# Exploring a nanobody interface with an IS1 family transposase

The target is an IS1 family transposase from Cyanophyceae, possibly a single domain of it.

Target sequence: MKCPHCGSEQSQKNGHRRGKQNYRCKNCSRQFIETYVHRGYSDDTRQICTRMYHSGLTLREIEGLTGISHSTIYNWAKQEGLLPNVPKENLTSDDSDSG

Starting nanobody, numbered sequentially along the chain: QVQLQESGGGTVQPGGSLKLSCSAAPEIFTDNSSVGWFRQAPGQEREFVAGIRWGSGSTYYADSVKGRFTISRDNAMNAVYLQMNSVKAEDTAVYYCAAVRVPLSRYVEIAFDYWGQGTQVTVSS

Co-folded model of the target and the binder:
């Protein structure tokens, strides 16, 4: 298993985390899981959150339920075209001309 | 390995009521947990129905069920309930209980980590 931190292929099994094989890198001593989700979430997670938004939950309500930031959920909903009627009072800027 | 267990499904007439239950092992429902009900009809994608934040008791509902369904918790029984009132034909689905503990790491792959096996609700005249 290639270490995502330093690129070494020298690692050892170090138990399990959330049902996935955990490793410790022999080169840098950092830990990583068998399925390393670098800088992202799975498609299943994204779909669950966007389905919650489609069901009428606000971005902050979804954050409260999932622990995933409302800005991440916003970007997912935007990518799926679910944001055509975002309420203005829920935005941080009234004059979003800032283009 | 059954970590969440749904019960209470069955057949109910339009306009009727039904109560679903979800029980879990003690470590599943903690102050940092959220519990949700999802449903899936044949040929449809799974959709969110209702959720509750275990610690605070805050509740959340899909627009399609607001005013008709109520989610609640019982700390002593370590259970979550979905009271379904004024049911409609479109409520026919398999209902799943799901739970998530709030992630402490940026390596989050799944919003809901625990799922039940599902319980069938059929609304028919």

All structures and effects on binding described here are a prediction model's plausible guesses, not measurements.

## Step 1: Tyr107Phe and Val108Ile

These CDR3 mutations give a poorer predicted binder than the starting design, which remains the running best. Tyr107 packs against target Tyr36 and Val37, whereas Phe107 has no consistent partner. Ile108 gains contact with target Leu65, but the nanobody docks differently, so neither mutation can be judged alone.

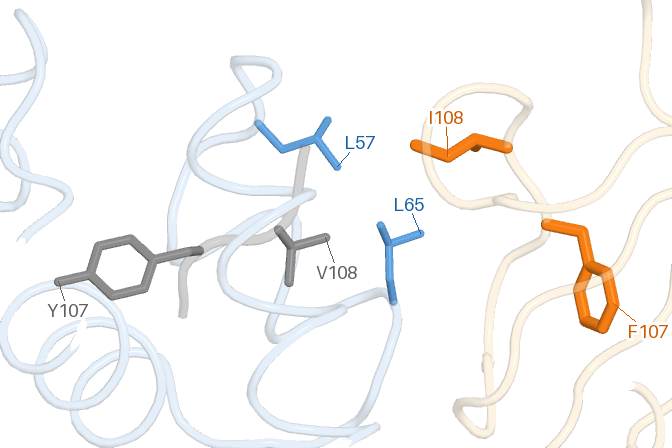
Tyr107Phe and Val108Ile near target Leu57 and Leu65, with old side chains in gray overlaid on the new pose, new ones in orange and target residues in blue. Throughout, dashed lines are the polar contacts of just the one model drawn; only those that persist from model to model count as bonds in the text.

## Step 2: Ile110Met and Ala111Met

With these CDR3 mutations, the modelled interface deteriorates sharply, and both are dropped. Ile110 grazes target Thr45, while Ala111 lightly touches target Thr45, Thr66 and Ile68. The variant has no reliable docking position, perhaps because this surface leaves little room for long methionine side chains.

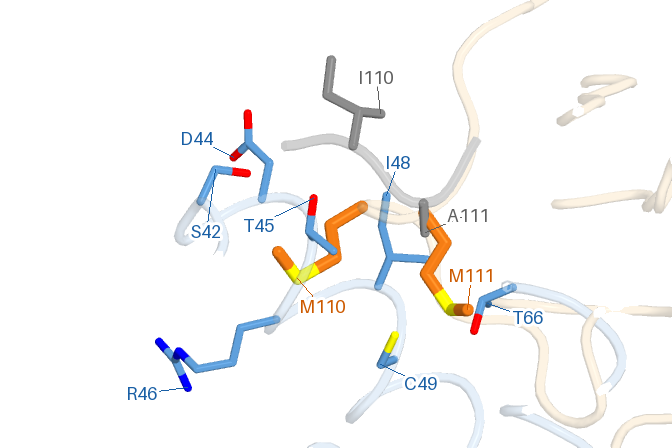
Ile110Met and Ala111Met overlaid on the earlier pose, near target Thr45, Ile48 and Thr66.

## Step 3: Ile110Gln and Asp113Asn

This CDR3 pair is expected to enhance affinity, and the variant becomes the running best. The contacts hardly explain why. Gln110 brushes target Ser42 as well as Thr45, position 113 has no steady contact before or after, and some packing on target Met52 and Tyr36 disappears. Removing a negative charge might ease the approach to target Asp44.

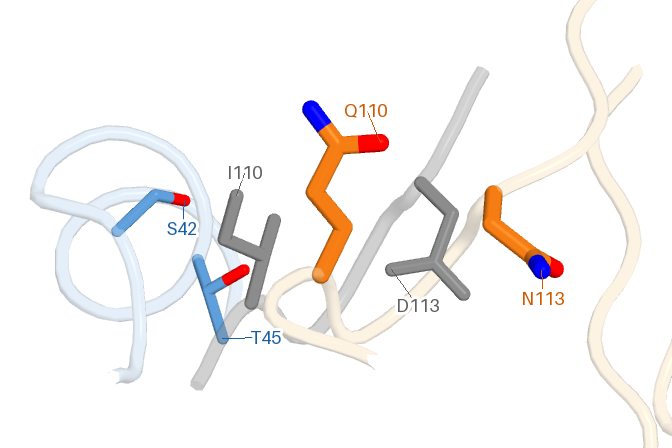
Ile110Gln and Asp113Asn with target Ser42 and Thr45.

## Step 4: Arg53Tyr and Tyr60Phe

Changing these CDR2 residues is predicted to be damaging, so neither mutation stays. Tyr53 skims target Gly64 and Leu65 just as arginine does, and Phe60 preserves the packing on target Glu61 and Leu65. The cost may lie farther away, where binder Val102 loses its hold on target Thr66 and Gly67, despite gains by framework residues.

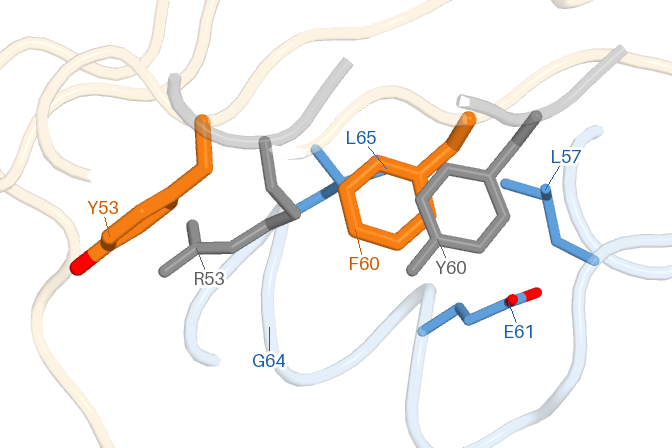
Arg53Tyr and Tyr60Phe beside target Leu57, Glu61, Gly64 and Leu65.

## Step 5: Ile52Arg and Glu109Arg

These mutations are predicted to be tolerated without benefit, leaving the running best unchanged. CDR2 position 52 stays marginal to target Leu65, while CDR3 Arg109 packs on target Tyr41, which glutamate only grazes. As the pose shifts, a hydrogen bond to the target's Leu65 backbone passes from binder Ser34 to Arg53. Gains and losses appear to cancel.

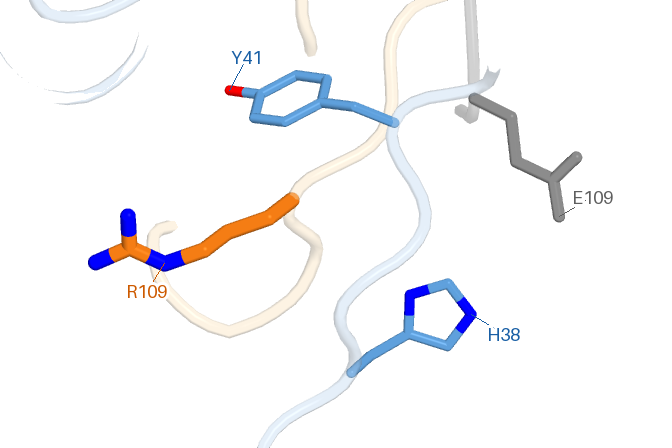
Glu109Arg near target His38 and Tyr41, with the old binder overlaid on the new pose.

## Step 6: Arg106Tyr and Phe112Lys

This CDR3 pair leaves expected affinity about the same and is not kept. Tyr106 packs against target Arg39, where Arg106 has no stable contact. Lys112, however, gives up the phenylalanine's hydrophobic contact with target Met52. The pose shifts, apparently trading one useful patch for another.

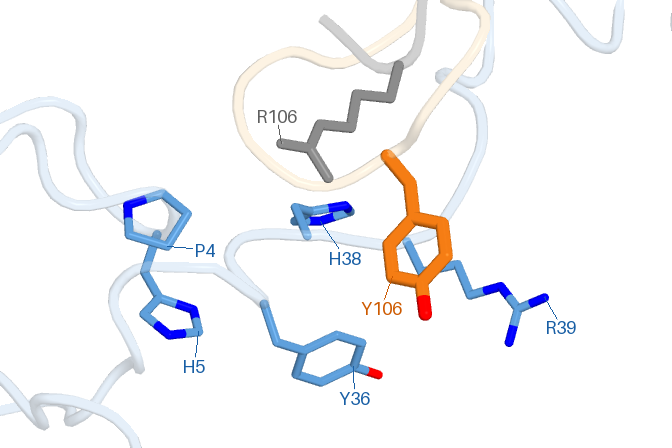
Arg106Tyr among target Pro4, His5, Tyr36, His38 and Arg39.

## Step 7: Ser34Met and Val108Ile

The modelled interface improves, and both mutations join the running best. In CDR1, Ser34 touches target Leu65 and hydrogen-bonds to its backbone. Met34 surrenders that bond but packs across target Met52, Leu65 and Thr66, a largely nonpolar surface suited to a flexible, greasy side chain. In the shifted pose, binder Arg53 bonds to the backbone of target Leu65 and Thr66.

CDR3 position 108 has no steady contact either way, making methionine the likelier contributor, though the pair is not separated.

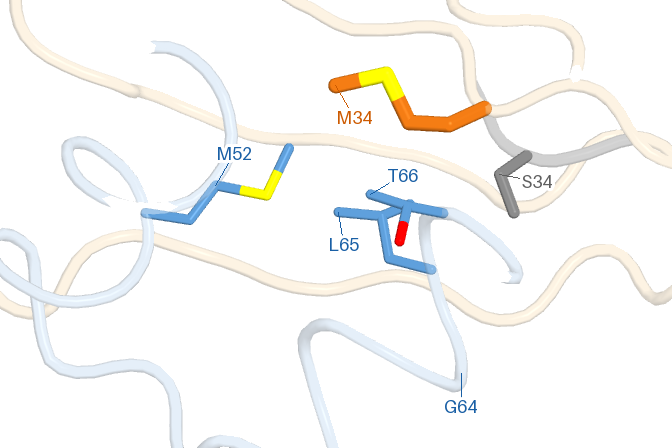
Ser34Met with target Met52, Gly64, Leu65 and Thr66.

## Step 8: Met34Tyr and Ala111Ser

The result is a much poorer predicted binder, and the running best stands. Tyr34 keeps methionine's partners and adds target Ile48. Ser111 exchanges alanine's packing on target Tyr41 for a hydrogen bond to target Thr45. The pose moves, and binder Glu109 also loses target Tyr41. The rigid ring at 34 may fit awkwardly, or losing Tyr41 may outweigh the new contacts.

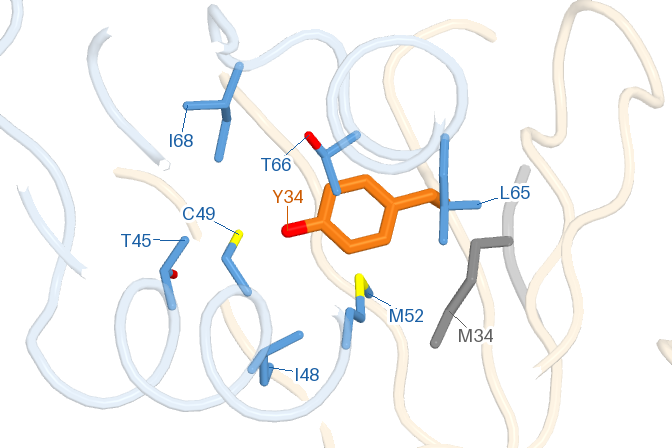
Met34Tyr near target Ile48, Met52, Leu65 and Thr66.

## Step 9: Gly51Tyr and Asn113His

These mutations are predicted to be severely damaging and are discarded. In the running best, CDR2 Gly51 lies just within reach of target Leu65, and Asn113 now hydrogen-bonds to target Asp44 and Thr45. No dependable pose emerges for the variant. A ring replacing glycine could crowd the interface, and histidine may not reproduce the amide's bonding geometry.

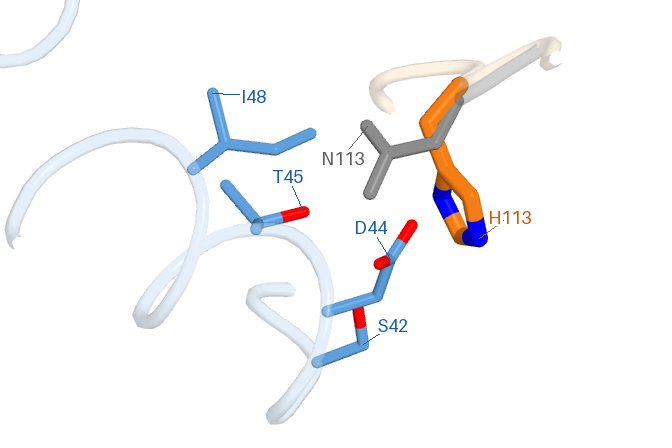
Asn113His overlaid on the earlier pose, near target Ser42, Asp44, Thr45 and Ile48.

## Step 10: Gly51Phe and Arg53Tyr

This CDR2 pair is expected to reduce affinity greatly, so the running best holds. The model cannot place the variant with confidence. Phenylalanine adds bulk where Gly51 approaches target Leu65, while tyrosine removes the guanidinium group of Arg53, a good partner for the backbone carbonyls of target Leu65 and Thr66. Tyr53 allows docking in step 4, which casts more suspicion on position 51.

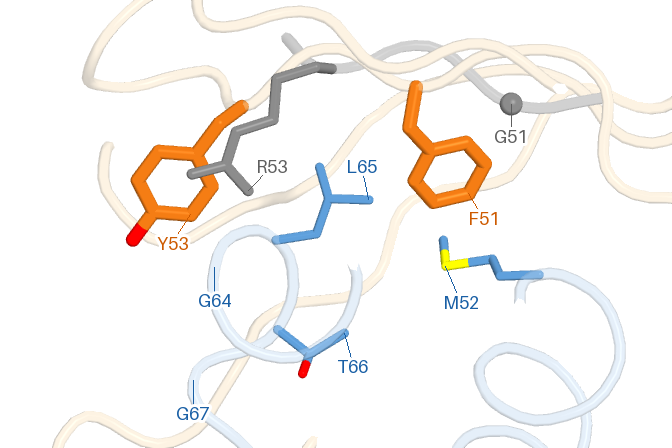
Gly51Phe and Arg53Tyr with target Met52 and Gly64 through Gly67.

## Step 11: Asn32Glu and Asn113Ser

The modelled interface deteriorates, and neither mutation is retained. CDR1 position 32 only brushes target Thr66 in both designs. Ser113 hydrogen-bonds to target Ser42 but loses asparagine's bonds to target Asp44 and Thr45, plausibly because it is shorter and lacks the amide. Binder Glu109 also stops packing on target Tyr41.

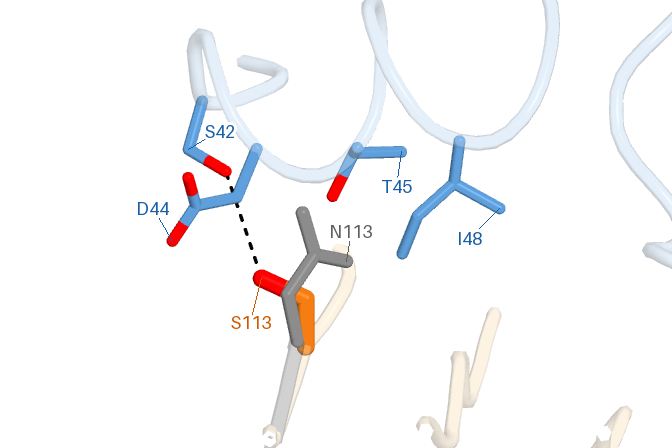
Asn113Ser near target Ser42, Asp44 and Thr45, with the old binder overlaid on the new pose.

## Step 12: Gly51Phe and Ile52Phe

These adjacent CDR2 rings make a far poorer predicted binder and are set aside. Both original residues touch target Leu65 only lightly, yet the variant finds no convincing pose. Position 52 accommodates a long arginine in step 5, so crowding at 51 is the stronger suspect. A faint contact need not mean spare room.

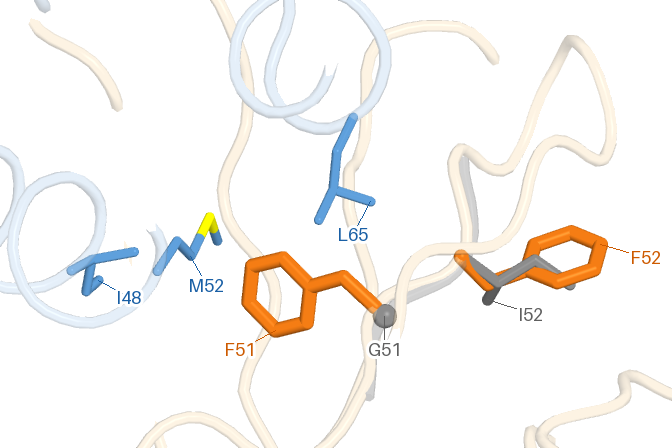
Gly51Phe and Ile52Phe overlaid on the earlier pose, near target Ile48, Met52 and Leu65.

## Step 13: Tyr60His and Gln110Ile

This combination is predicted to be advantageous and becomes the running best. The smaller His60 ring retains packing on target Leu57, Glu61 and Leu65 while releasing Gly64. Position 110 returns to isoleucine and packs on target Gly40, which glutamine merely grazes.

Next door, binder Glu109 gains a backbone hydrogen bond with target His38 and a salt bridge to target Arg39. A closer fit between CDR3 and this target loop may explain the gain, although either mutation could be responsible.

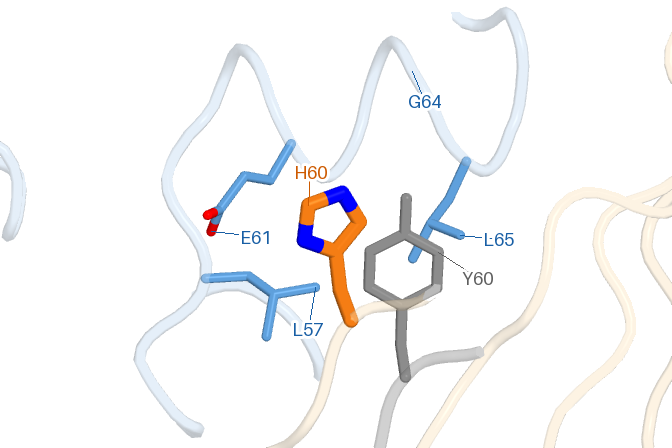
Tyr60His with target Leu57, Glu61, Gly64 and Leu65.

## Step 14: Val102Thr and Ile108Leu

These conservative CDR3 mutations are predicted to be tolerated, with no gain, and are not adopted. The more polar Thr102 loosens valine's packing on target Ile68, while position 108 remains peripheral. Binder Glu109 loses its bonds to target His38 and Arg39, and binder Asn113 gains packing on target Ile48. The contacts do not explain why the losses cost so little.

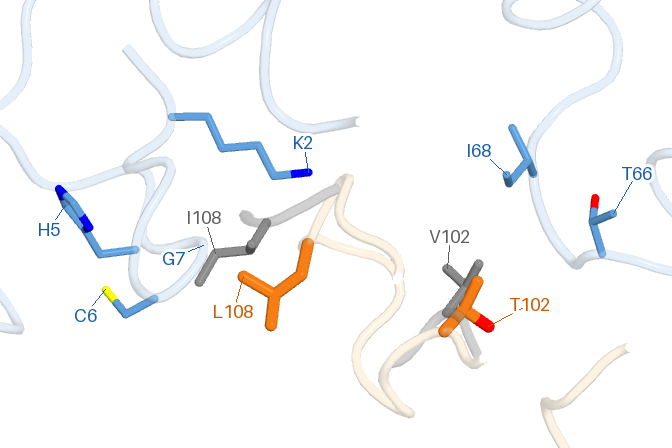
Val102Thr and Ile108Leu near target His5, Thr66 and Ile68, with the old binder overlaid on the new pose.

## Step 15: Gly51Arg and Ile110Ala

A large drop in affinity is expected, and the running best is unchanged. Alanine shortens the side chain that packs on target Gly40, arginine puts bulk and charge beside target Leu65, and no trustworthy pose results. Flexible or aromatic, every replacement for Gly51 so far accompanies this outcome, suggesting a need for smallness or glycine's backbone freedom.

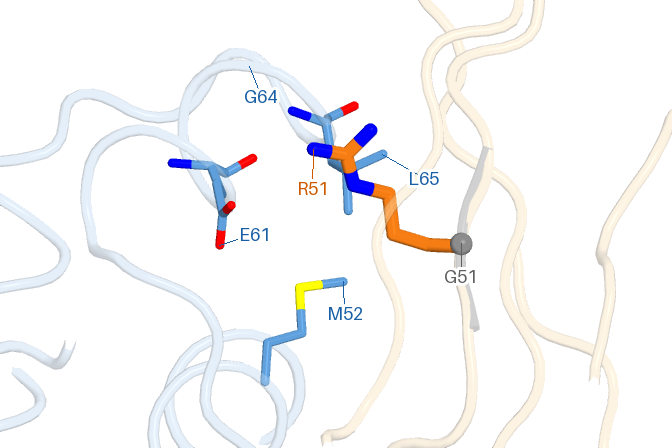
Gly51Arg overlaid on the earlier pose, near target Met52, Glu61, Gly64 and Leu65.

## Step 16: Met34Ser and His60Tyr

Restoring these starting residues is predicted to be strongly damaging, so methionine and histidine stay. Ser34 recovers its hydrogen bond to the target's Leu65 backbone but loses target Met52 and Thr66. Tyr60 bonds to the target's Gly64 backbone but loses target Leu57. Here, broad nonpolar packing seems worth more than the added hydrogen bonds.

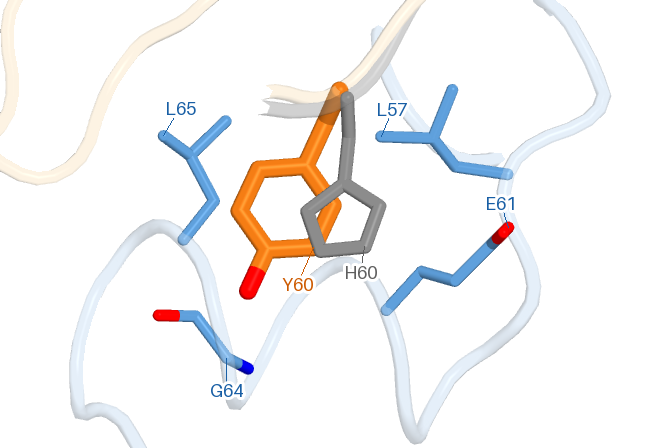
His60Tyr near target Leu57, Glu61, Gly64 and Leu65, with the old binder overlaid on the new pose.

## Step 17: Ser33Leu and Asn113Lys

The modelled interface deteriorates markedly, and both mutations are dropped. In CDR1, Leu33 loses serine's faint contact with target Leu65. Despite its complementary charge, Lys113 only grazes target Asp44, and asparagine's hydrogen bonds to target Asp44 and Thr45 vanish. As the pose shifts, binder Glu109 also loses its bonds to target His38 and Arg39. Geometry appears to matter more than charge at 113.

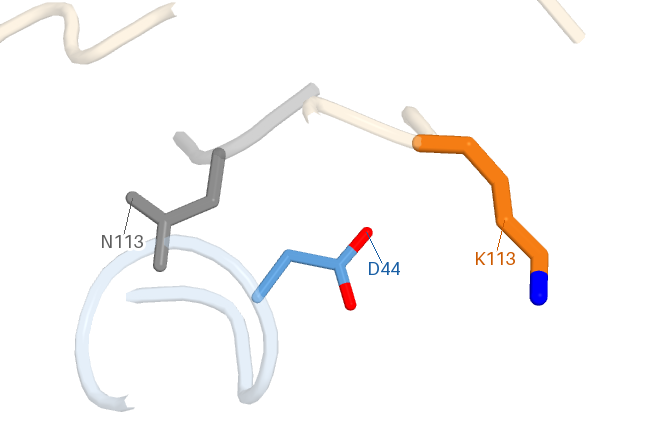
Asn113Lys beside target Asp44, with the old binder overlaid on the new pose.

## What this target wants from a binder

The best design overall comes from step 13 and carries Ser34Met, Tyr60His, Val108Ile and Asp113Asn. It is a far better predicted binder than the start, with a confidently modelled interface.

Final sequence: QVQLQESGGGTVQPGGSLKLSCSAAPEIFTDNSMVGWFRQAPGQEREFVAGIRWGSGSTHYADSVKGRFTISRDNAMNAVYLQMNSVKAEDTAVYYCAAVRVPLSRYIEIAFNYWGQGTQVTVSS

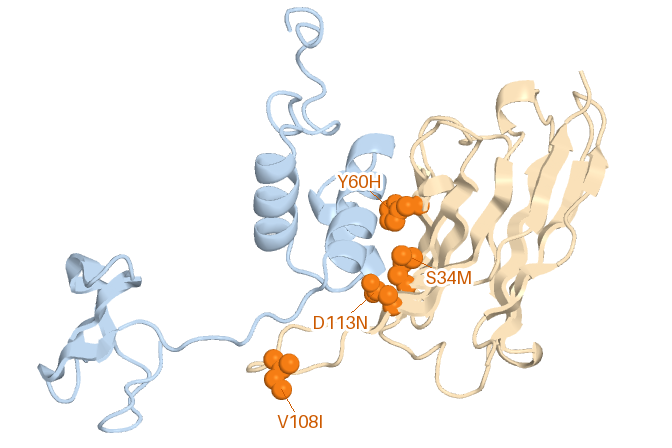
The final complex, with the target in pale blue, the binder in pale orange and side chains that differ from the start as orange spheres.

The predictions favor nonpolar cover for the target's helices. Binder Met34 spans target Met52, Leu65 and Thr66, while the compact His60 ring rests on target Leu57, Glu61 and Leu65. Binder Phe48 adds packing on target Met52 and Leu57, and binder Phe38, Val100 and Trp115 gather around target Ile48.

Well-placed polar groups complete the modelled fit. Binder Arg53 bonds to the target backbone at Leu65 and Thr66, binder Asn113 offers its amide to target Asp44 and Thr45, and framework Glu45 pairs with target Arg51. CDR3 follows the target loop from Val37 to Tyr41, using backbone hydrogen bonds, an acidic Glu109 against target Arg39, and packing from Ile110 and the small Ala111.

Because mutations come in pairs, the warnings are inferences. The predictions favor keeping glycine at binder position 51, and disfavor serine or tyrosine at 34, methionine or serine at 111, and histidine, serine or lysine at 113. Above all, they argue against adding bulk or hydrogen bonds at the expense of packing that already fits.